The starting design was a 63-residue minibinder whose four helices lay against a helical, largely hydrophobic stretch of its target, an acetyltransferase.

Target sequence: MNRPNTLAIIYNKVITIGHSISFLGLKIRGLQGGRDSKVESITCNWPNKLILGYECEIQNGVDFRIWHPFNNESYIKLGNKVFVGHACEFVCNEKILIGNNCLIASKTTFNNTGHEYKINANINQQPITSQAIILEDDVWIGTSCVILQGVTIGTGSIVAAGSVVNKSIPANEVWAGVPARFIKKRI

Starting binder sequence: MSFREQLAQFLFEMLVNDPEIKKYFSEEELRSELAKIVDALSDETIRKIMNILEKIMRLDRRR

Predicted starting complex, target first:
Amino acid sequence: MNRPNTLAIIYNKVITIGHSISFLGLKIRGLQGGRDSKVESITCNWPNKLILGYECEIQNGVDFRIWHPFNNESYIKLGNKVFVGHACEFVCNEKILIGNNCLIASKTTFNNTGHEYKINANINQQPITSQAIILEDDVWIGTSCVILQGVTIGTGSIVAAGSVVNKSIPANEVWAGVPARFIKKRI
Amino acid sequence: MSFREQLAQFLFEMLVNDPEIKKYFSEEELRSELAKIVDALSDETIRKIMNILEKIMRLDRRR
């Protein structure tokens, strides 16, 4: 007899137990904080460079990638009550700071790495550049966004889905597009 | 007792008194399905899980 919906109860509970075990493994490897957080199946190459506030939710497939783990400025910190949707990617060579109560929808990339690209040499021979990414509190990032190096997104601002943010955003503004530009004030 | 048997028993102990599980499954059905789930995991996955659980138990005993 086929019982697919009923058997899913067992499978889903086993999966939840598995997520808890995996998160404890990251904590043993040095991940700091995360009290009362719901963390699904995620990856982090240097867990000791990842700091979570309390009551975060981090969904399946989120990847935290630290490139210079022995540089004190190369780390990722999430504040309290942060939501990170599935398959988000953090490419970190300088600090990435996410404030409290931020909502980061699925498939968004934070990448604070780049290259110099002067005309007089091949790009791959030019120095890597890195600048911090900072989201202040209460920021909402839509699905499938790209947030680039050196960007600060001010408190309460919103980035519409599908945007590429290459400039800092003042507080309480809605920005959209490729590249993202001001749409309206939040009221 | 093999690592697979240990993991299956651990999962059974975590779930046997769960109200939603008890609503739909006997203990024998739960054991059977957990054995199938654990049997489908790779040896590498089993070792990784059991190593994490063993480390947690050692840390708990040191306190």

From the binder's first helix, Leu11, Met14 and Leu15 rested on target Ile17. Binder Asp18 and Glu20 formed salt bridges with target Lys13, while binder Ile21, Phe25, Leu30 and Glu33 surrounded target Ile10. Target Arg3 made a backbone hydrogen bond with binder Tyr24 and a salt bridge with binder Glu29. At the other end of the site, the binder's fourth helix covered target Ile21, Leu24, Gly25 and Ile28.

All structures and changes in binding described here were computed, not measured. Each round made substitutions in the binder and was compared with the template, the best design up to that point.

## Round 1: position 49

Ile49Arg raised predicted affinity, and the variant became the template. Both the old and the new side chain lay against target Ile21 from the fourth helix. Arginine's long hydrocarbon stem may preserve a nonpolar contact while its charged tip reaches water, but no new salt bridge appeared, and the contacts alone did not explain the gain.

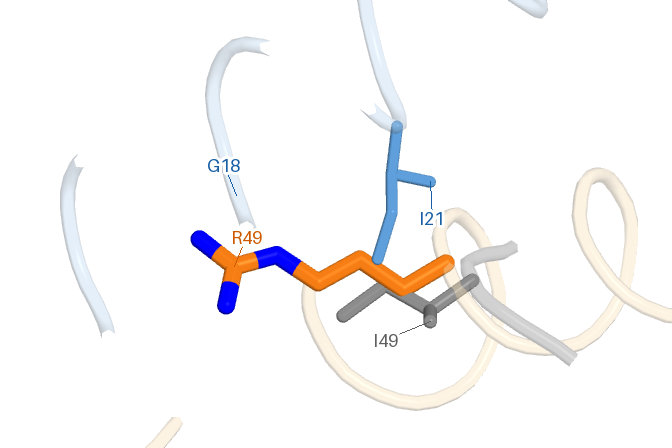
Ile49Arg beside target Gly18 and Ile21, with the old side chain in gray, the new one in orange and target residues in blue. The close-ups each come from a single predicted structure, whose polar contacts are dashed; only those that persist from model to model count as bonds in the text.

## Round 2: positions 30, 33, 49 and 53

With Leu30Trp + Glu33Lys + Arg49Tyr + Leu53Tyr, predicted affinity fell sharply. The original residues had met target Leu7, Ile10 and Ile21, but the variant could not be placed reliably. Three new aromatic rings may have crowded the interface, though no single substitution could be blamed.

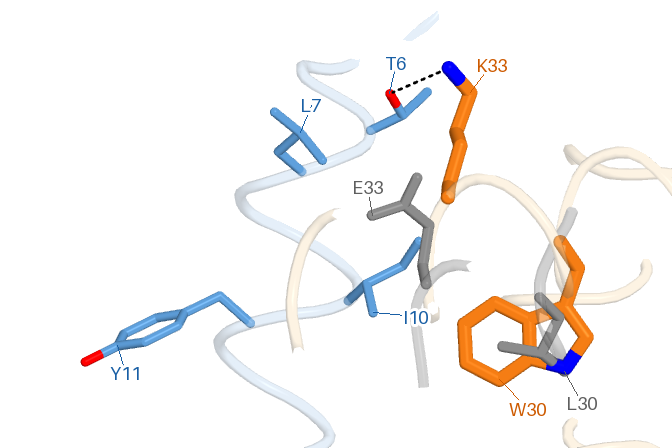
Glu33Lys and Leu30Trp with target Thr6, Leu7, Ile10 and Tyr11.

## Round 3: positions 25, 29, 30 and 33

Phe25Leu + Glu29Lys + Leu30Val + Glu33Asp was predicted to be deleterious. Binder Leu25 kept target Thr6 and Ile10 but lost the phenylalanine's reach to Arg3 and Leu7. The charge reversal at position 29 removed the salt bridge to target Arg3, and binder Val30 only grazed target Ile10, while Asp33 retained the glutamate's contacts. Binder Leu34 and Ile37 picked up some packing, apparently too little to offset the losses.

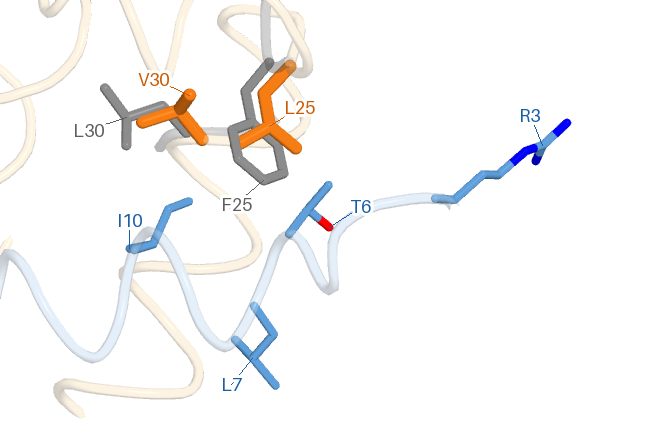
Phe25Leu and Leu30Val with target Arg3, Thr6, Leu7 and Ile10.

## Round 4: positions 15, 25, 33 and 34

Predicted affinity dropped steeply with Leu15His + Phe25Tyr + Glu33Tyr + Leu34Phe. No dependable binding pose emerged. Histidine put a polar ring where leucine had met target Lys13 and Ile17, and the other substitutions added bulk around target Ile10. Either could have disturbed the fit.

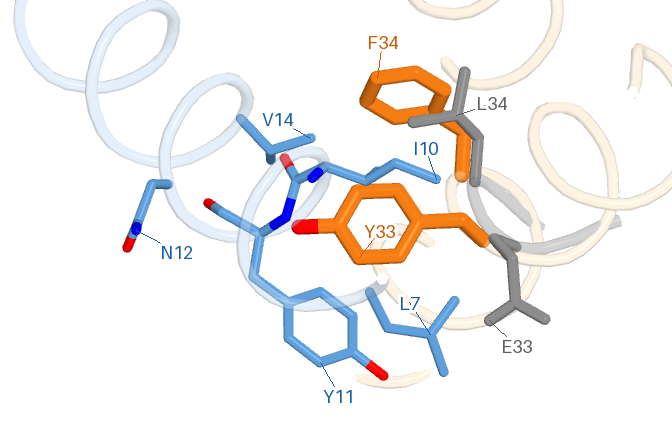
Glu33Tyr and Leu34Phe, laid onto the earlier design's pose, with target Leu7, Ile10, Tyr11, Asn12 and Val14.

## Round 5: position 21

Ile21Phe was predicted to be strongly deleterious. The isoleucine, in the binder's second helix, had nestled against target Ile10 and Lys13, and with phenylalanine the position of the binder became uncertain. Since both residues are hydrophobic, the likely problem was shape: a broad, rigid ring in a space suited to a compact branched chain.

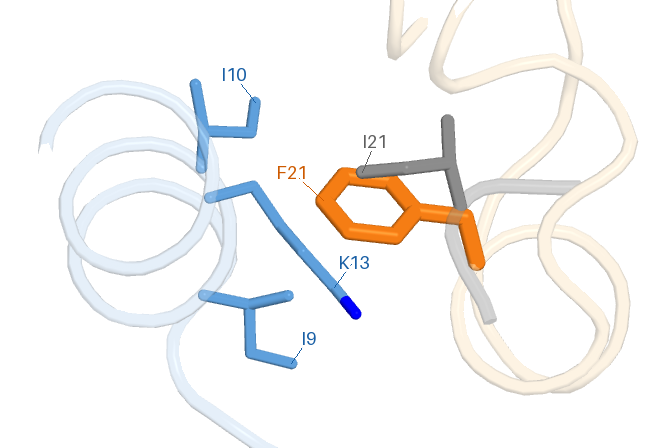
Ile21Phe with target Ile9, Ile10 and Lys13.

## Round 6: position 55

Lys55Ile caused a large fall in predicted affinity. The template's lysine only brushed target Ile28, and isoleucine made no consistent contact. Elsewhere, binder Arg49 lost target Ile21, binder Ile56 gained it, and binder Leu34 settled onto target Ile10. A shift of the fourth helix therefore seemed a likelier cause than the small local loss.

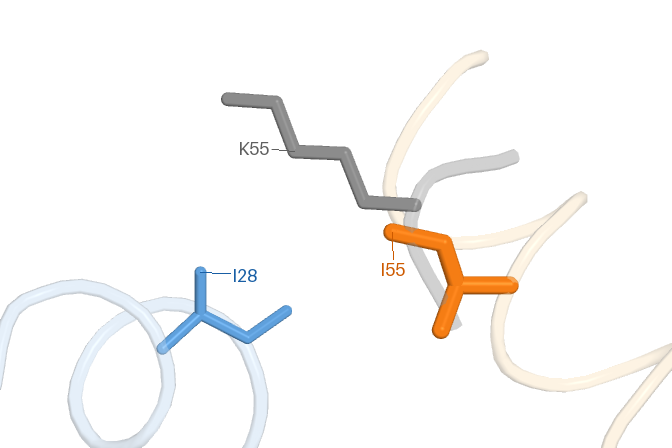
Lys55Ile near target Ile28.

## Round 7: position 37

Ile37Thr lowered predicted affinity. This third-helix position touched target Tyr11 and Val14 both before and after the change. Threonine is branched like isoleucine but smaller and carries a hydroxyl, so it probably offered less nonpolar surface to the same partners.

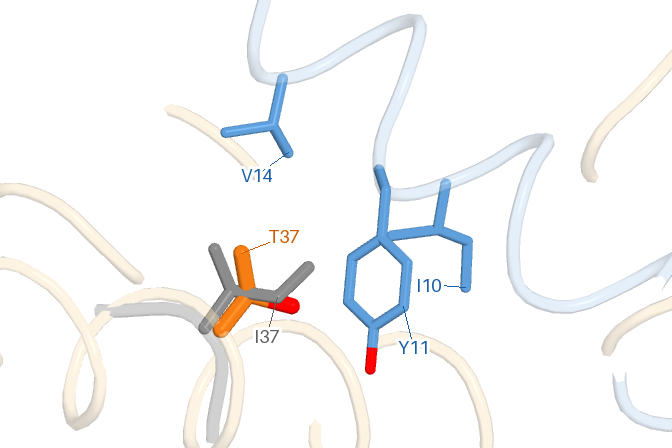
Ile37Thr with target Ile10, Tyr11 and Val14.

## Round 8: positions 18, 29, 53 and 56

Asp18Gly + Glu29Asp + Leu53Ala + Ile56Val was predicted to be highly deleterious, and left the binding mode unresolved. Glycine removed a carboxylate that had paired with target Lys13, while alanine and valine trimmed side chains covering target Ile21 and Leu24. The shorter acid at position 29 could in principle still meet target Arg3. These effects could not be separated.

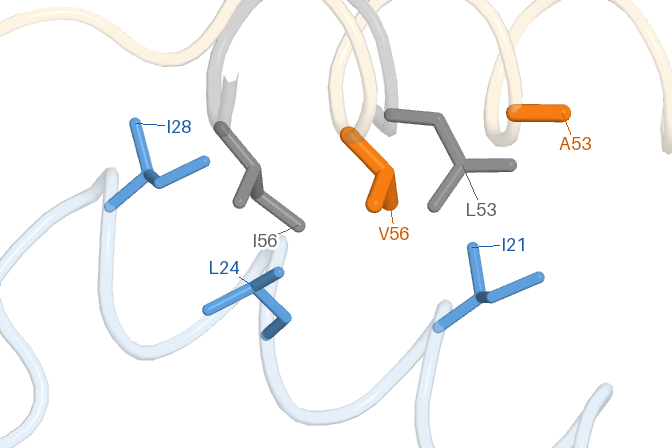
Ile56Val and Leu53Ala with target Ile21, Leu24 and Ile28.

## Round 9: position 53

Predicted affinity fell markedly with Leu53Phe. Leucine had sat against target Ile21, whereas phenylalanine found no stable partner. Binder Arg49 also lost target Ile21, binder Ile52 lost target Gly25, and binder Ile56 moved onto target Ile21. This suggested that the fourth helix depended on leucine's particular shape to seat properly.

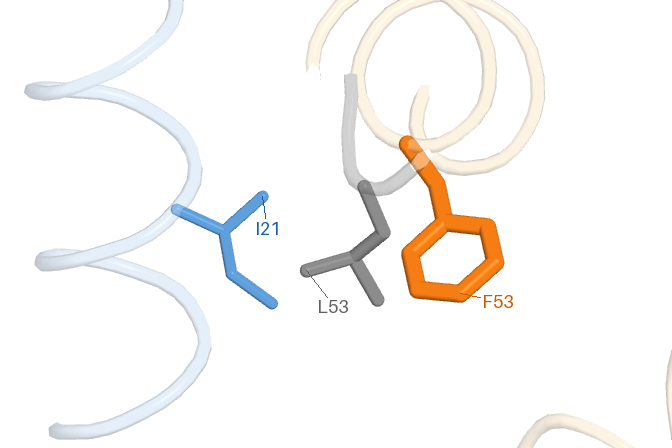
Leu53Phe beside target Ile21.

## Round 10: positions 30, 33, 34 and 53

Leu30Trp + Glu33Lys + Leu34Ile + Leu53Val brought a steep decline in predicted affinity. The model gave no trustworthy placement. The third-helix changes altered bulk, charge and branching around target Ile10, and valine shortened the side chain facing target Ile21. Leu30Trp + Glu33Lys was shared with round 2, which made the pair suspect without isolating it.

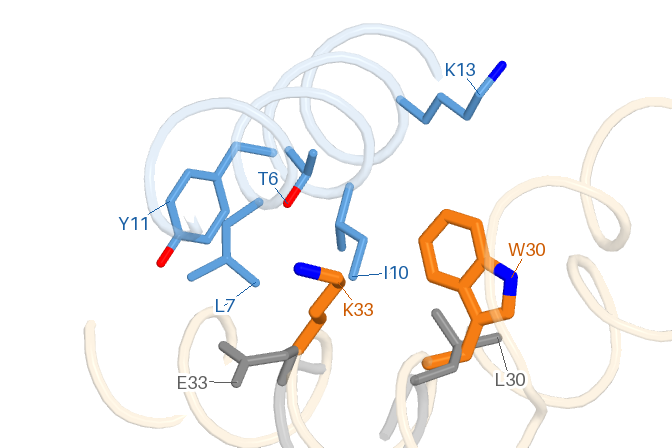
Glu33Lys and Leu30Trp, laid onto the earlier design's pose, with target Thr6, Leu7, Ile10, Tyr11 and Lys13.

## Round 11: position 18

Asp18Ser was predicted to be deleterious. From the loop after the first helix, aspartate had both leaned on target Lys13 and formed a salt bridge with it. The neutral serine hardly reached the lysine, so the lost charge pair was the most plausible cause.

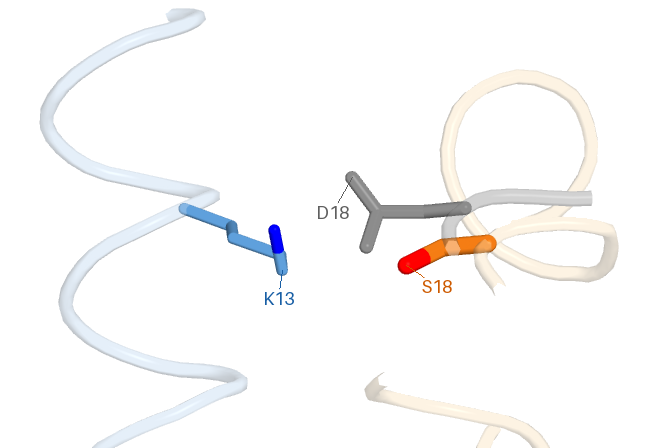
Asp18Ser beside target Lys13.

## Round 12: positions 15, 18, 29 and 49

Leu15Glu + Asp18Tyr + Glu29Tyr + Arg49Asp greatly reduced predicted affinity. The variant had no well-defined pose. The tyrosines replaced acids that had paired with target Lys13 and Arg3, and new acids took positions that had faced the nonpolar target Ile17 and Ile21. Any of these mismatches could have contributed.

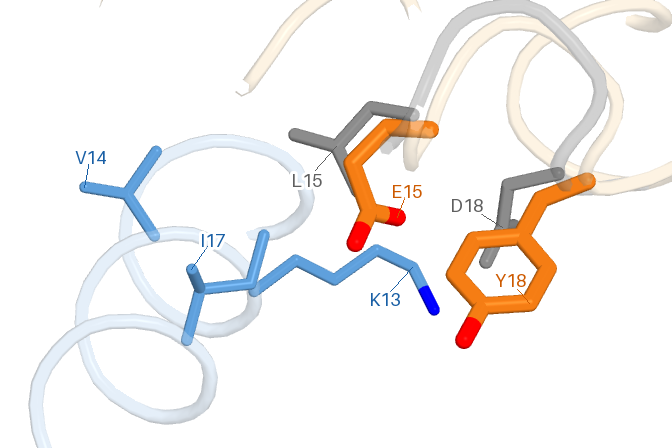
Leu15Glu and Asp18Tyr, laid onto the earlier design's pose, with target Lys13, Val14 and Ile17.

## Round 13: positions 49, 53, 55 and 56

A large drop in predicted affinity followed Arg49Leu + Leu53Ile + Lys55Val + Ile56Val. Binder Val55 met target Ile28 more fully than lysine had, and binder Val56 stayed on target Leu24. However, binder Leu49 only skimmed target Ile21, and binder Ile53 had no lasting contact. Poorer coverage of target Ile21 probably outweighed the extra packing at the edge.

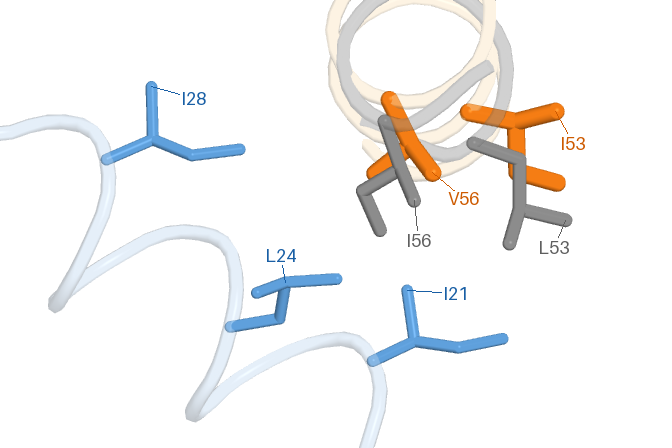
Ile56Val and Leu53Ile with target Ile21, Leu24 and Ile28.

## Round 14: position 29

Glu29Asp was predicted to be neutral, and the template kept glutamate. Although one methylene shorter, aspartate still formed the salt bridge with target Arg3. The long, flexible arginine, located in a loop, could presumably adjust to either acid.

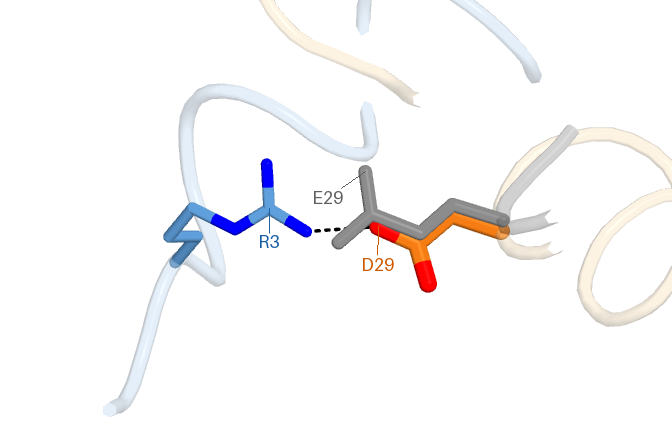
Glu29Asp beside target Arg3.

## Round 15: position 60

Asp60Asn cut predicted affinity substantially. Neither residue made a persistent contact with the target, so local packing offered no explanation. As in round 9, binder Arg49 lost target Ile21, binder Ile52 lost target Gly25, and binder Ile56 gained target Ile21. Removing the charge may have affected the fourth helix indirectly.

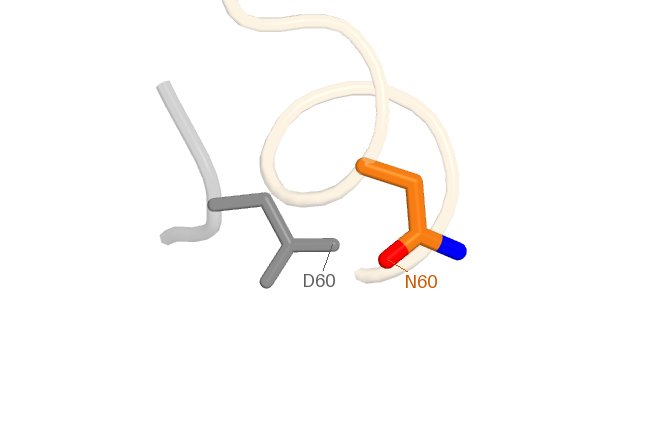
Asp60Asn, with the old binder laid onto the new pose and no target residue close enough to be drawn.

## Round 16: position 49

With Arg49Glu, predicted affinity fell a long way. Arginine had rested on target Ile21, whereas glutamate made only glancing contact with target Ile21 and Ser22. Binder Leu59 gained target Ile28, evidently without compensating. Glutamate's shorter stem likely brought its charge too near the nonpolar surface, although the reversed sign may also have mattered.

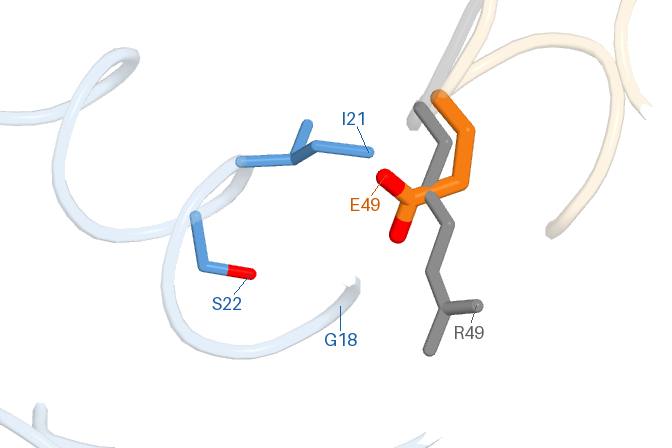
Arg49Glu with target Gly18, Ile21 and Ser22.

## Round 17: positions 7, 14, 51 and 57

Leu7Tyr + Met14Gln + Asn51Asp + Met57Gln was predicted to be beneficial, and all four substitutions were carried forward. Binder Tyr7 reached target Ile21 from the first helix, where leucine had made no regular contact. Binder Gln14 kept methionine's contact with target Ile17, and positions 51 and 57 stayed off the interface. The added aromatic contact was a plausible source of the gain, but it was not tested alone.

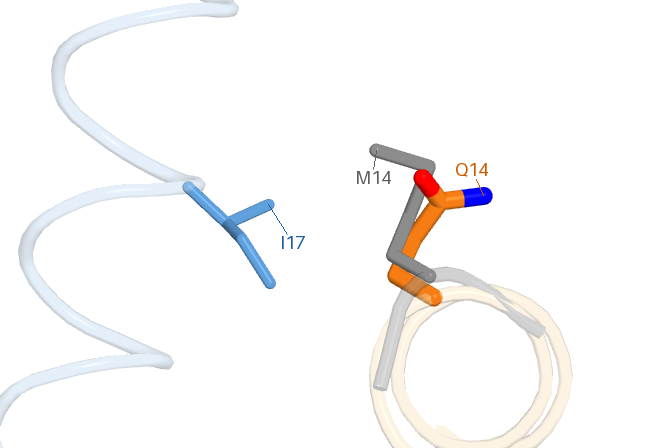
Met14Gln beside target Ile17.

## The final design

The best design overall carried Leu7Tyr + Met14Gln + Ile49Arg + Asn51Asp + Met57Gln. Its predicted affinity was far above that of the starting design, and its interface was modelled with confidence.

Final binder sequence: MSFREQYAQFLFEQLVNDPEIKKYFSEEELRSELAKIVDALSDETIRKRMDILEKIQRLDRRR

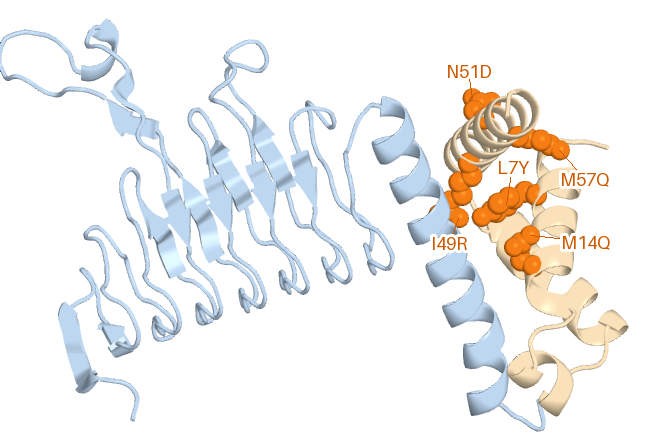
The whole final complex, with the target in pale blue, the binder in pale orange and side chains that differ from the start as orange spheres.

## What the target wants

The predictions favor close nonpolar packing along the target's exposed isoleucines. Target Ile21 was covered by binder Tyr7, Phe10, Arg49, Ile52 and Leu53, with arginine preferred at 49 and leucine at 53. Target Ile10 was enclosed by binder Ile21, Phe25, Leu30 and Glu33, with isoleucine preferred over phenylalanine at 21. Target Val14 and Ile17 were met by binder Leu11, Gln14, Leu15 and Ile37, the last faring better as isoleucine than as threonine.

The predictions also favor acids opposite the target's basic residues: binder Asp18 and Glu20 for target Lys13, and either glutamate or aspartate at binder position 29 for target Arg3.

They argue against phenylalanine at binder positions 21 and 53, an acid at 49, and loss of the charge at 18. Binder Lys55 and Asp60 also appear worth keeping despite little or no direct contact, since replacing either rearranged the fourth helix's contacts and sharply lowered predicted affinity.